The target is Exosome complex component CSL4 homolog (exos-1) from Caenorhabditis elegans.

Target sequence: MLAETLVAPGDKVLDAIGEYRMGKGLYEANRRIFASVAGFVNVYGFRDKSDNLVQVIEVRRSEDQLDNELLPFHGAIVTAKVMAVGLRFAKCDIISIGDKVYKKRFSALLPKKKLRPLEPELSEPFKNFVRPNDYILAKVCEDAEIKDKFVLSIAEDELGVVLCRGRFGEPMQKVDWNTVVSTRTGKTEPRKMAKVPQKCTLPTQSVA

Starting antibody Fv, with VH and VL each numbered sequentially: VH: EVQLVQSGAEVKKPGESLKISCKASGYSFTSYWIGWVRQMPGKGLEWMGIIYPGDSDTNYAGKFKDQVTISADKSISTAYLQWSSLKASDTAMYYCARFYDDLYGYFDLWGQGTLVTVSS VL: DIQMTQSPSSLSASVGDRVTITCRASQSISSYLNWYQQKPGKAPKLLIYAASSLQSGVPSRFSGSGSGTDFTFTISSLQPEDIATYYCQQSYSTPYTFGQGTKVEIK

Structure prediction before any mutation:
Amino acid sequence: MLAETLVAPGDKVLDAIGEYRMGKGLYEANRRIFASVAGFVNVYGFRDKSDNLVQVIEVRRSEDQLDNELLPFHGAIVTAKVMAVGLRFAKCDIISIGDKVYKKRFSALLPKKKLRPLEPELSEPFKNFVRPNDYILAKVCEDAEIKDKFVLSIAEDELGVVLCRGRFGEPMQKVDWNTVVSTRTGKTEPRKMAKVPQKCTLPTQSVA
Amino acid sequence: EVQLVQSGAEVKKPGESLKISCKASGYSFTSYWIGWVRQMPGKGLEWMGIIYPGDSDTNYAGKFKDQVTISADKSISTAYLQWSSLKASDTAMYYCARFYDDLYGYFDLWGQGTLVTVSS
Amino acid sequence: DIQMTQSPSSLSASVGDRVTITCRASQSISSYLNWYQQKPGKAPKLLIYAASSLQSGVPSRFSGSGSGTDFTFTISSLQPEDIATYYCQQSYSTPYTFGQGTKVEIK
């Protein structure tokens, strides 16, 4: 399916803003979210001054991409696109770090063991967590066995899928941390969704 | 010695059940995927599916899903391919193979094959 | 599913000839491509993984190249023992599909 979500002014981007903060190139009408400029849909995350992970959705013009000299580094929060799902790894492209979109993509691996906090055995199929063409918010980490590739983790509750499409190419809406729904068909699909911290909540255990 | 040894050739009739085996030796059975590959007479190789014996995680190619069952018994280091009701179109050579899945994945160790013939 | 298409489906060459087989993927698979050799009556054998990495114990006359969608397998100097069918296989996305095979014969 289309790797870039290319939109024109007036195109609907979302049926509801949900947990995103609305970025540039968007406007709201009748509780729906529309593109205000031509470009591609982008979702990224960053930690604000209170160390909360914030998800932002925007439309970027193609000419607004900047040459980034900062390589993805250990501990960085990045946005990546899932390109393929294998047996033990999903193959991903890192597309941005924070609000800075890379001109080129960096190949990365998302190991199955990095999909959730470690349990002795992860029995669920990989496809219940991520699927090709999903956009994920992930942390760059090290792996003792993988030295020549960037390695990603979505094990923390705040990390995971931030944008995905259903089988008809329609935008999907988050139901909860493990489920998305098509507002077109009403059918659900499993995903590991990135969780947004709630105001005044008890501390969330997030270590892996 | 590191090897995969498959069960012997089978001659069956349509409708019969069958379970063929692949016994691993010389390596940690629970630490590698075991896949099954079909080769119909005069045809190429077809990836059927794969199992991780450590946790029984399985993955099937769509055309074989619900047509066969892949399983493993880690107490005897043996993987299985099973049909509940054979068809004449199941006549083929069946290979098991160990899948090395690290940075890159590939079948690095193959069984000798099991010929299954299904005819009335 | 990713379709793998090999070309040619068969070829005949003389001992010492350079043999080239191509494999095309229906979508980019980066460098996640393997080459196997299957001699008549035998199980397949891995020759090359990751598009170009030679498996241990495989003669250096075998080589592979390519990335993305187009891949090439080469035997630099064909030997009598190289009579076999050669298969490419992608390991990018499950199911890990094979090409249809290329039969190599000695003339």

Every structure and change in binding here is a computational prediction, not a laboratory measurement.

## Candidate 1

We begin with VH D102N, VH L103Y and VL S91E, which together are predicted to diminish binding. In the parent, our starting design, VH Asp102 sits near the like-charged target Glu145, VH Leu103 rests against target Ile146, and the VL Ser91 backbone hydrogen-bonds to target Lys91. Removing a repulsion sounds helpful, but the model cannot place this candidate reliably, leaving no new contacts to interpret.

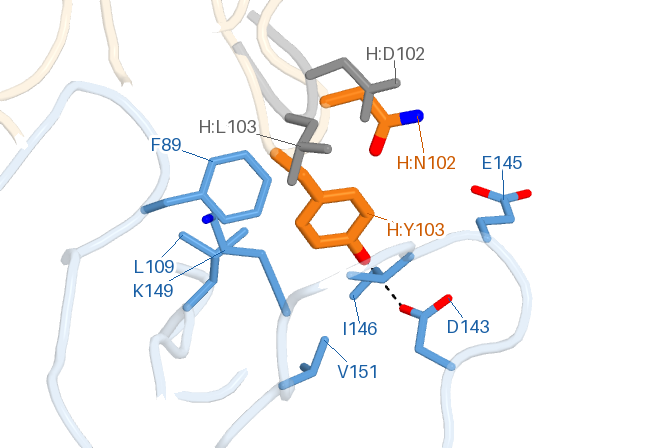
VH L103Y and D102N, with old side chains gray, new ones orange, and target residues, including Glu145 and Ile146, blue. These views use one predicted model apiece and draw its polar contacts as dashes; the description keeps to bonds found in a majority of the models.

## Candidate 2

With VH D102L and L103S, computed binding goes down. The charge near target Glu145 is gone, but so is the hydrophobic side chain against target Ile146, and no dependable pose emerges.

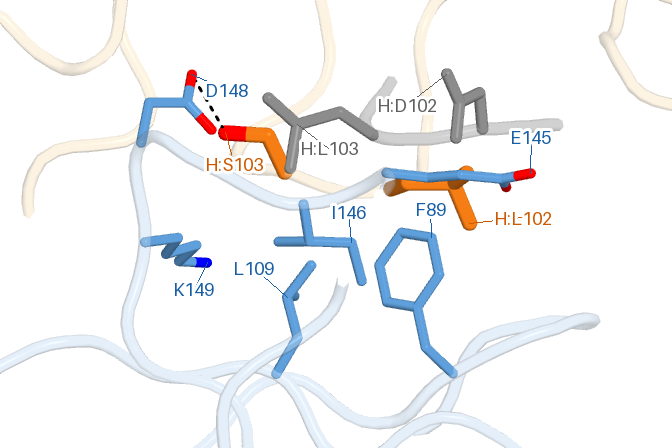
VH L103S and D102L beside target Phe89, Glu145 and Ile146.

## Candidate 3

Pairing VH F99Y with VH L103S makes the antibody less likely to bind, by the model. The ring that meets target Leu87 gains a hydroxyl, while the leucine against target Ile146 is lost. The resulting placement is uncertain, and we cannot separate the two effects.

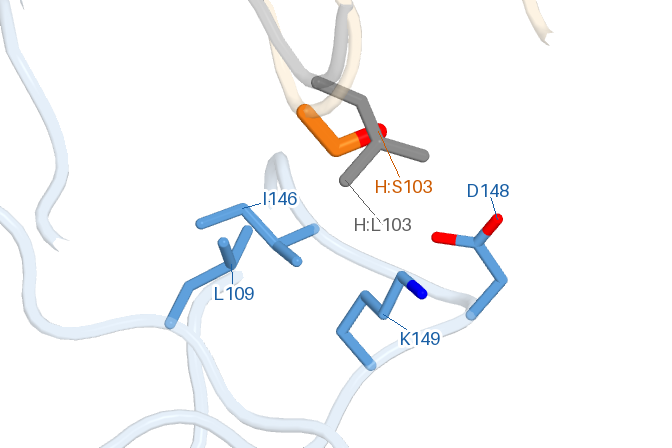
VH L103S near target Leu109, Ile146, Asp148 and Lys149.

## Candidate 4

VH F99L alone leaves computed binding about level. Phenylalanine lies against target Leu87, whereas the smaller leucine only grazes it, in a different pose. We keep the parent.

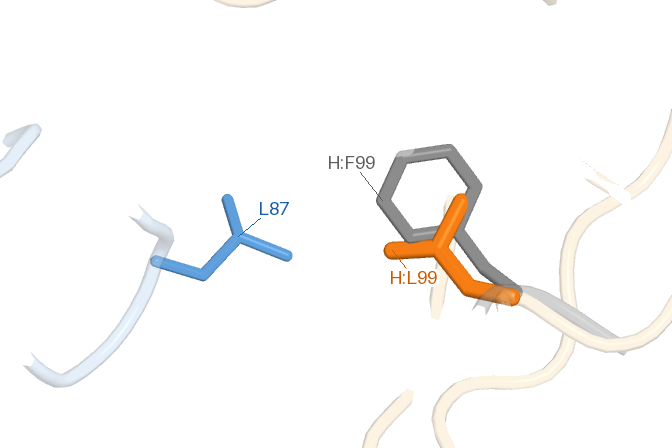
VH F99L and target Leu87, with the old binder overlaid on the new pose.

## Candidate 5

VH L103E is predicted to boost binding. Leucine's contact with target Ile146 disappears, and glutamate finds no steady partner, so local contacts do not explain the gain.

But the pose shifts. VH Asp55 gains a salt bridge to target Arg88, and VL Ser93 a hydrogen bond to the target Val85 backbone. These may outweigh the packing lost at target Gly86 and Arg88. This becomes the parent.

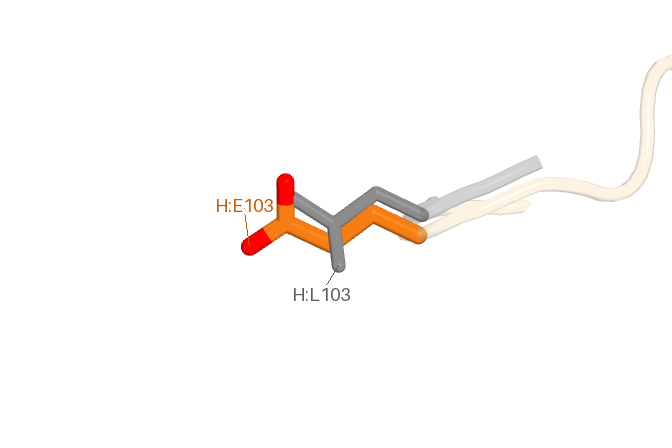
VH L103E, with the old binder overlaid on the new pose and no target residue close enough to draw.

## Candidate 6

Computed binding drops sharply with VH E103S and VL S93E. VL Ser93 had touched target Ala84 and hydrogen-bonded to the target Val85 backbone. A longer, charged glutamate may fit poorly there, but without a trustworthy pose that remains a guess.

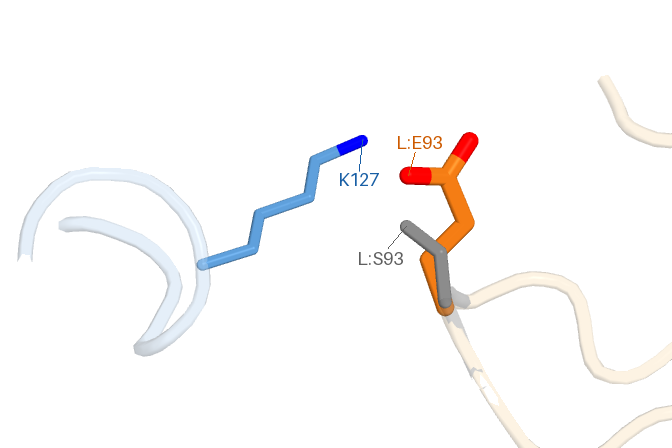
VL S93E near target Lys127, with the old binder overlaid on the new pose.

## Candidate 7

VH G35N, N59E and E103S make binding far less likely, by the model. Of the original residues, only VH Asn59 has a steady contact, with target Leu87, and the new complex is too uncertain to read. Notice that every candidate with serine at VH 103 has fallen behind, though never with that substitution alone.

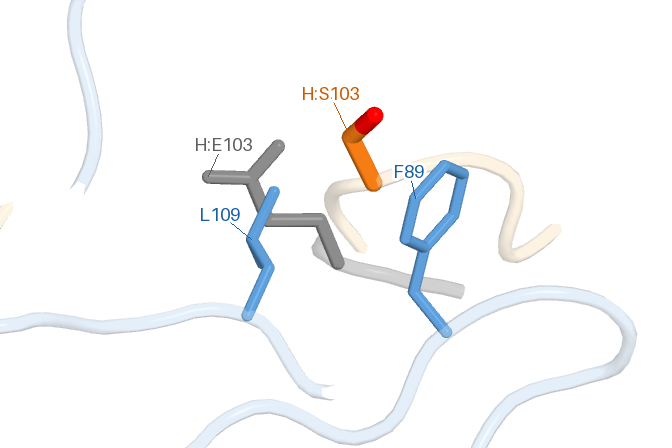
VH E103S near target Phe89 and Leu109, with the old binder overlaid on the new pose.

## Candidate 8

VH D102S, VH E103Y and VL S30D leave predicted binding essentially unchanged. None of these positions had a steady contact. Now VH Tyr103 lies against target Leu109 and Lys149, VH Ser102 brushes target Phe89, and VL Asp30 stays unengaged. Added contact need not bring a gain, and the parent stays.

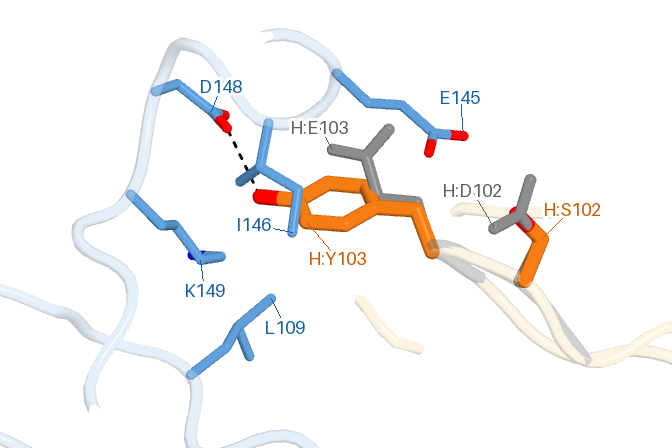
VH E103Y and D102S near target Leu109 and Lys149, with the old binder overlaid on the new pose.

## Candidate 9

With VH D102I, VL Q27E and VL S93D, computed binding probably goes down. VH Ile102 gains contact with target Phe89, and VL 27 swaps a glancing touch on target Met83 for one on Arg167. As the pose shifts, VL 93 leaves target Ala84 and Val85 for a salt bridge with Lys127, perhaps a poor trade.

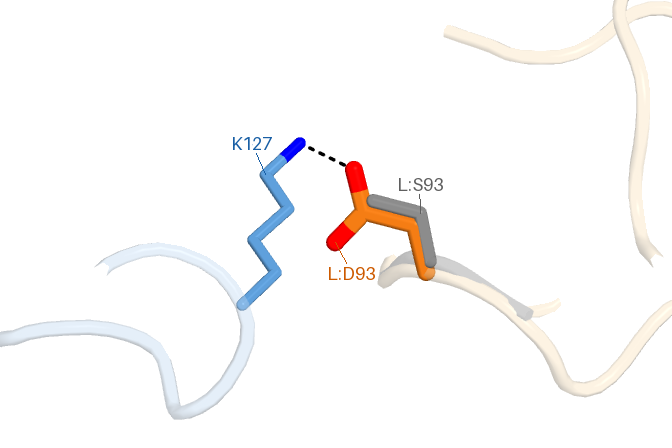
VL S93D and target Lys127, with the old binder overlaid on the new pose.

## Candidate 10

VH E103Y, VL S91Y and VL S93D are predicted to diminish binding. In a different pose, the previously unengaged VH 103 meets target Ala84, Gly86 and Lys91, while VL 91 still lacks a partner. VL Asp93 again exchanges target Ala84 and Val85 for Lys127, suggesting that an acid here encourages a less favorable arrangement.

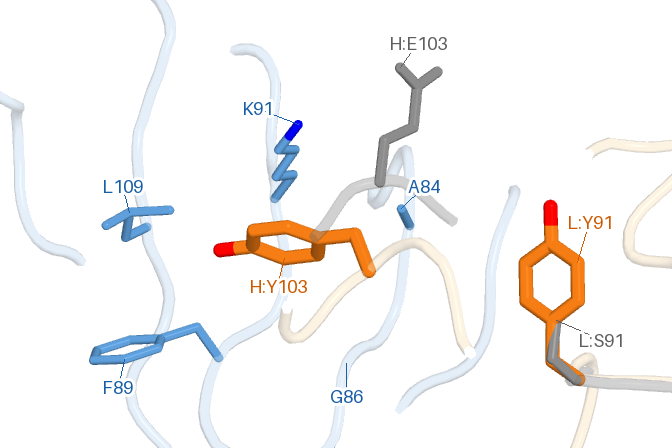
VH E103Y and VL S91Y near target Ala84, Gly86 and Lys91, with the old binder overlaid on the new pose.

## Candidate 11

Computed binding goes up slightly with VH D57E, VH E103Y and VL S91Y. VH 57 keeps its salt bridge to target Lys112 but leaves Leu122. VH Tyr103 now uses both ring and hydroxyl, nestling among target Phe89, Leu109 and Ile146 and hydrogen-bonding to Asp148. VL Tyr91 just grazes target Lys91.

The shifted pose lets VH Asp102 hydrogen-bond to the target backbone at Leu87 and Arg88. The two bonds gained in candidate 5 are lost, which may limit the benefit. All three substitutions carry forward.

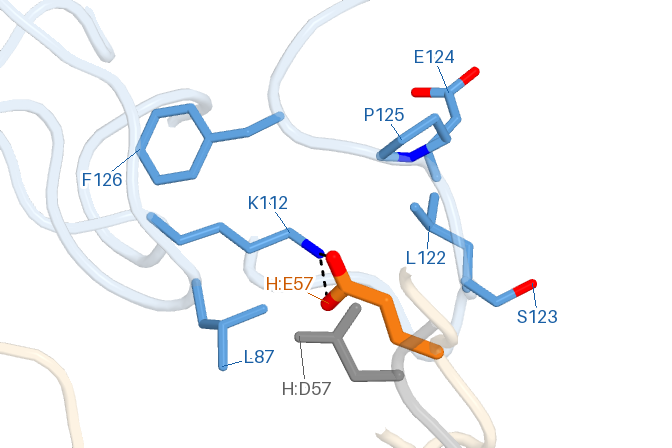
VH D57E with target Leu87, Lys112 and Leu122.

## Candidate 12

VH D102N with VL Y91E is less likely to bind, by the model. VL Glu91 turns a light touch on target Lys91 into a salt bridge. However, VH 102 loses its own bridge to that lysine and its hydrogen bonds to the target backbone from Leu87 to Phe89. VH Tyr103 also releases target Asp148. The new bridge apparently cannot replace that network.

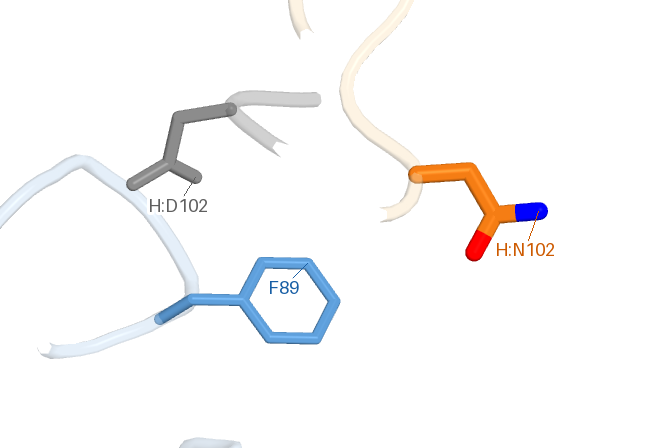
VH D102N and target Phe89, with the old binder overlaid on the new pose.

## Candidate 13

VH D101E and VL Y32F are predicted to boost binding. VH Asp101 rested on target Arg88 and Phe89; glutamate, perhaps through its longer reach, hydrogen-bonds to the target Leu87 backbone and forms a salt bridge with Lys91. VL Phe32 keeps target Lys91 and adds Met83 and Ala84, nonpolar neighbors suited to a ring without a hydroxyl.

The pose shifts too: VH Asp55 regains target Arg88 and VH Tyr103 hydrogen-bonds to target Asp93, while VH Glu57 loses its bridge to target Lys112. We carry both substitutions forward.

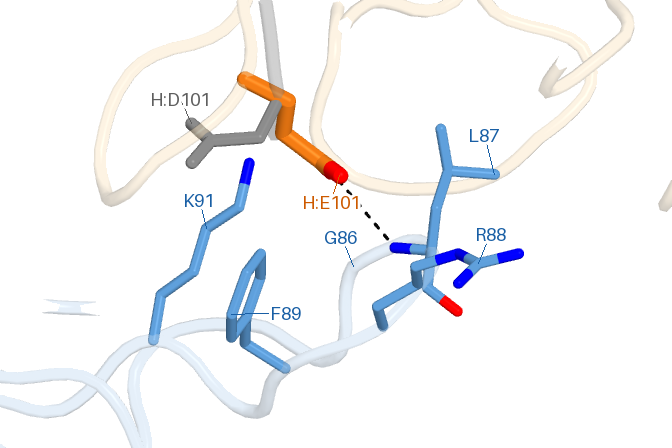
VH D101E with target Leu87, Arg88 and Lys91, with the old binder overlaid on the new pose.

## Candidate 14

With VH D102N and G105S, computed binding goes up. VH 102 trades a salt bridge with target Lys149 for hydrogen bonds to target Asp148 and, through its own backbone, Lys91. VH Ser105 hydrogen-bonds to target Lys91, which glycine hardly reached. VH Glu101 gives up that lysine and gains the target Arg88 backbone.

Why does this differ from candidate 12? The partner substitution differs, and VH Asp102 has already left the target backbone, so replacing it plausibly costs less. This is our new parent.

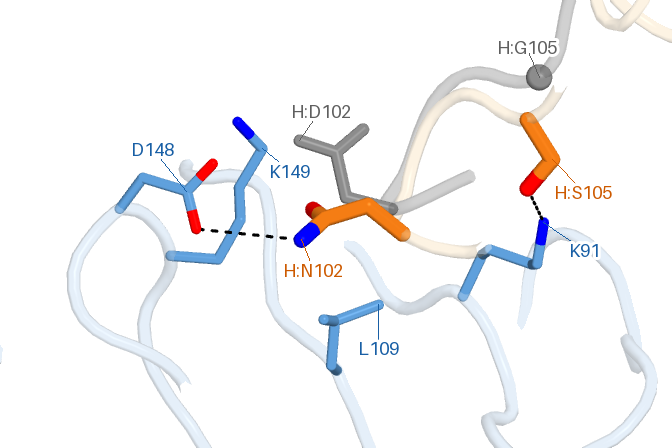
VH D102N and G105S beside target Lys91, Asp148 and Lys149.

## Candidate 15

VH W33L and VL Y92L send computed binding down. VH 33 still touches target Leu87 and Arg88, and VL 92 keeps target Ala84 but loses Pro132. Both VH Asp55 and Glu57 lose salt bridges to target Arg88, although the latter regains target Lys112. The broader aromatic rings may support the surrounding contacts better, and the parent stands.

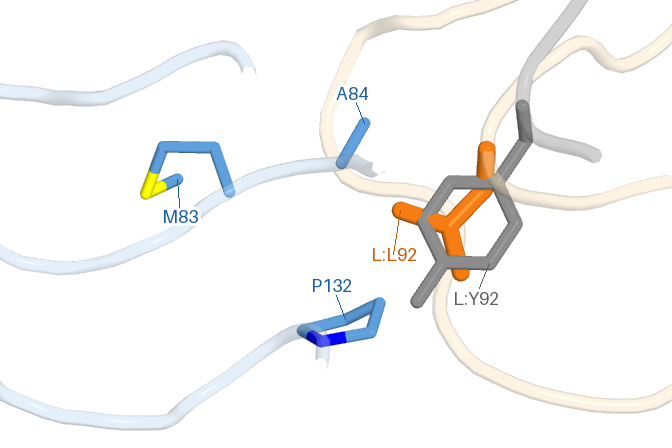
VL Y92L beside target Met83, Ala84 and Pro132.

## The final design

The overall best is candidate 14: VH: EVQLVQSGAEVKKPGESLKISCKASGYSFTSYWIGWVRQMPGKGLEWMGIIYPGDSETNYAGKFKDQVTISADKSISTAYLQWSSLKASDTAMYYCARFYENYYSYFDLWGQGTLVTVSS VL: DIQMTQSPSSLSASVGDRVTITCRASQSISSFLNWYQQKPGKAPKLLIYAASSLQSGVPSRFSGSGSGTDFTFTISSLQPEDIATYYCQQYYSTPYTFGQGTKVEIK

It carries VH D57E, D101E, D102N, L103Y and G105S, plus VL Y32F and S91Y. The model is confident in its interface and finds it far more likely to bind than the starting design.

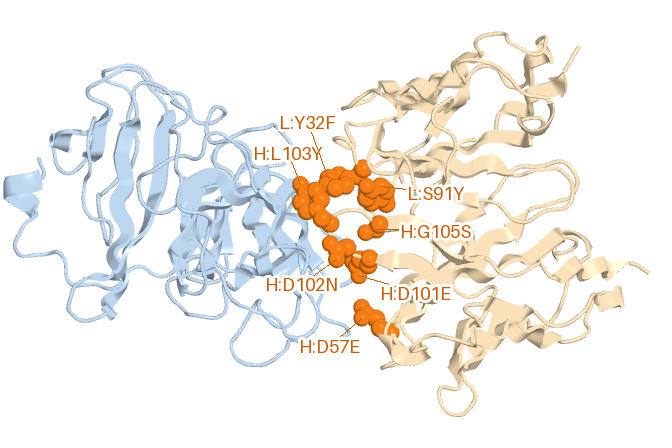
The final complex, with the target pale blue, the binder pale orange, and side chains that differ from the start as orange spheres.

So what does this target want? The predictions favor hydrophobic, mostly aromatic side chains around target Leu87, supplied by VH Trp33, Ile50 and Phe99 and VL Tyr96. Target Arg88 takes a ring at VH 52 and acids at VH 55 and 57, while glutamate at VH 101 reaches that loop's backbone.

Around target Lys91, Asp93 and Asp148, they favor neutral hydrogen-bonding residues: VH Asn102, Tyr103 and Ser105. Aromatics at VL 32 and 92 cover target Met83, Ala84 and Pro132.

They disfavor serine at VH 103, acids at VL 93, and shrinking VH 33 and VL 92 together to leucine. These preferences come from combined substitutions, so each may depend on its neighbors and the pose.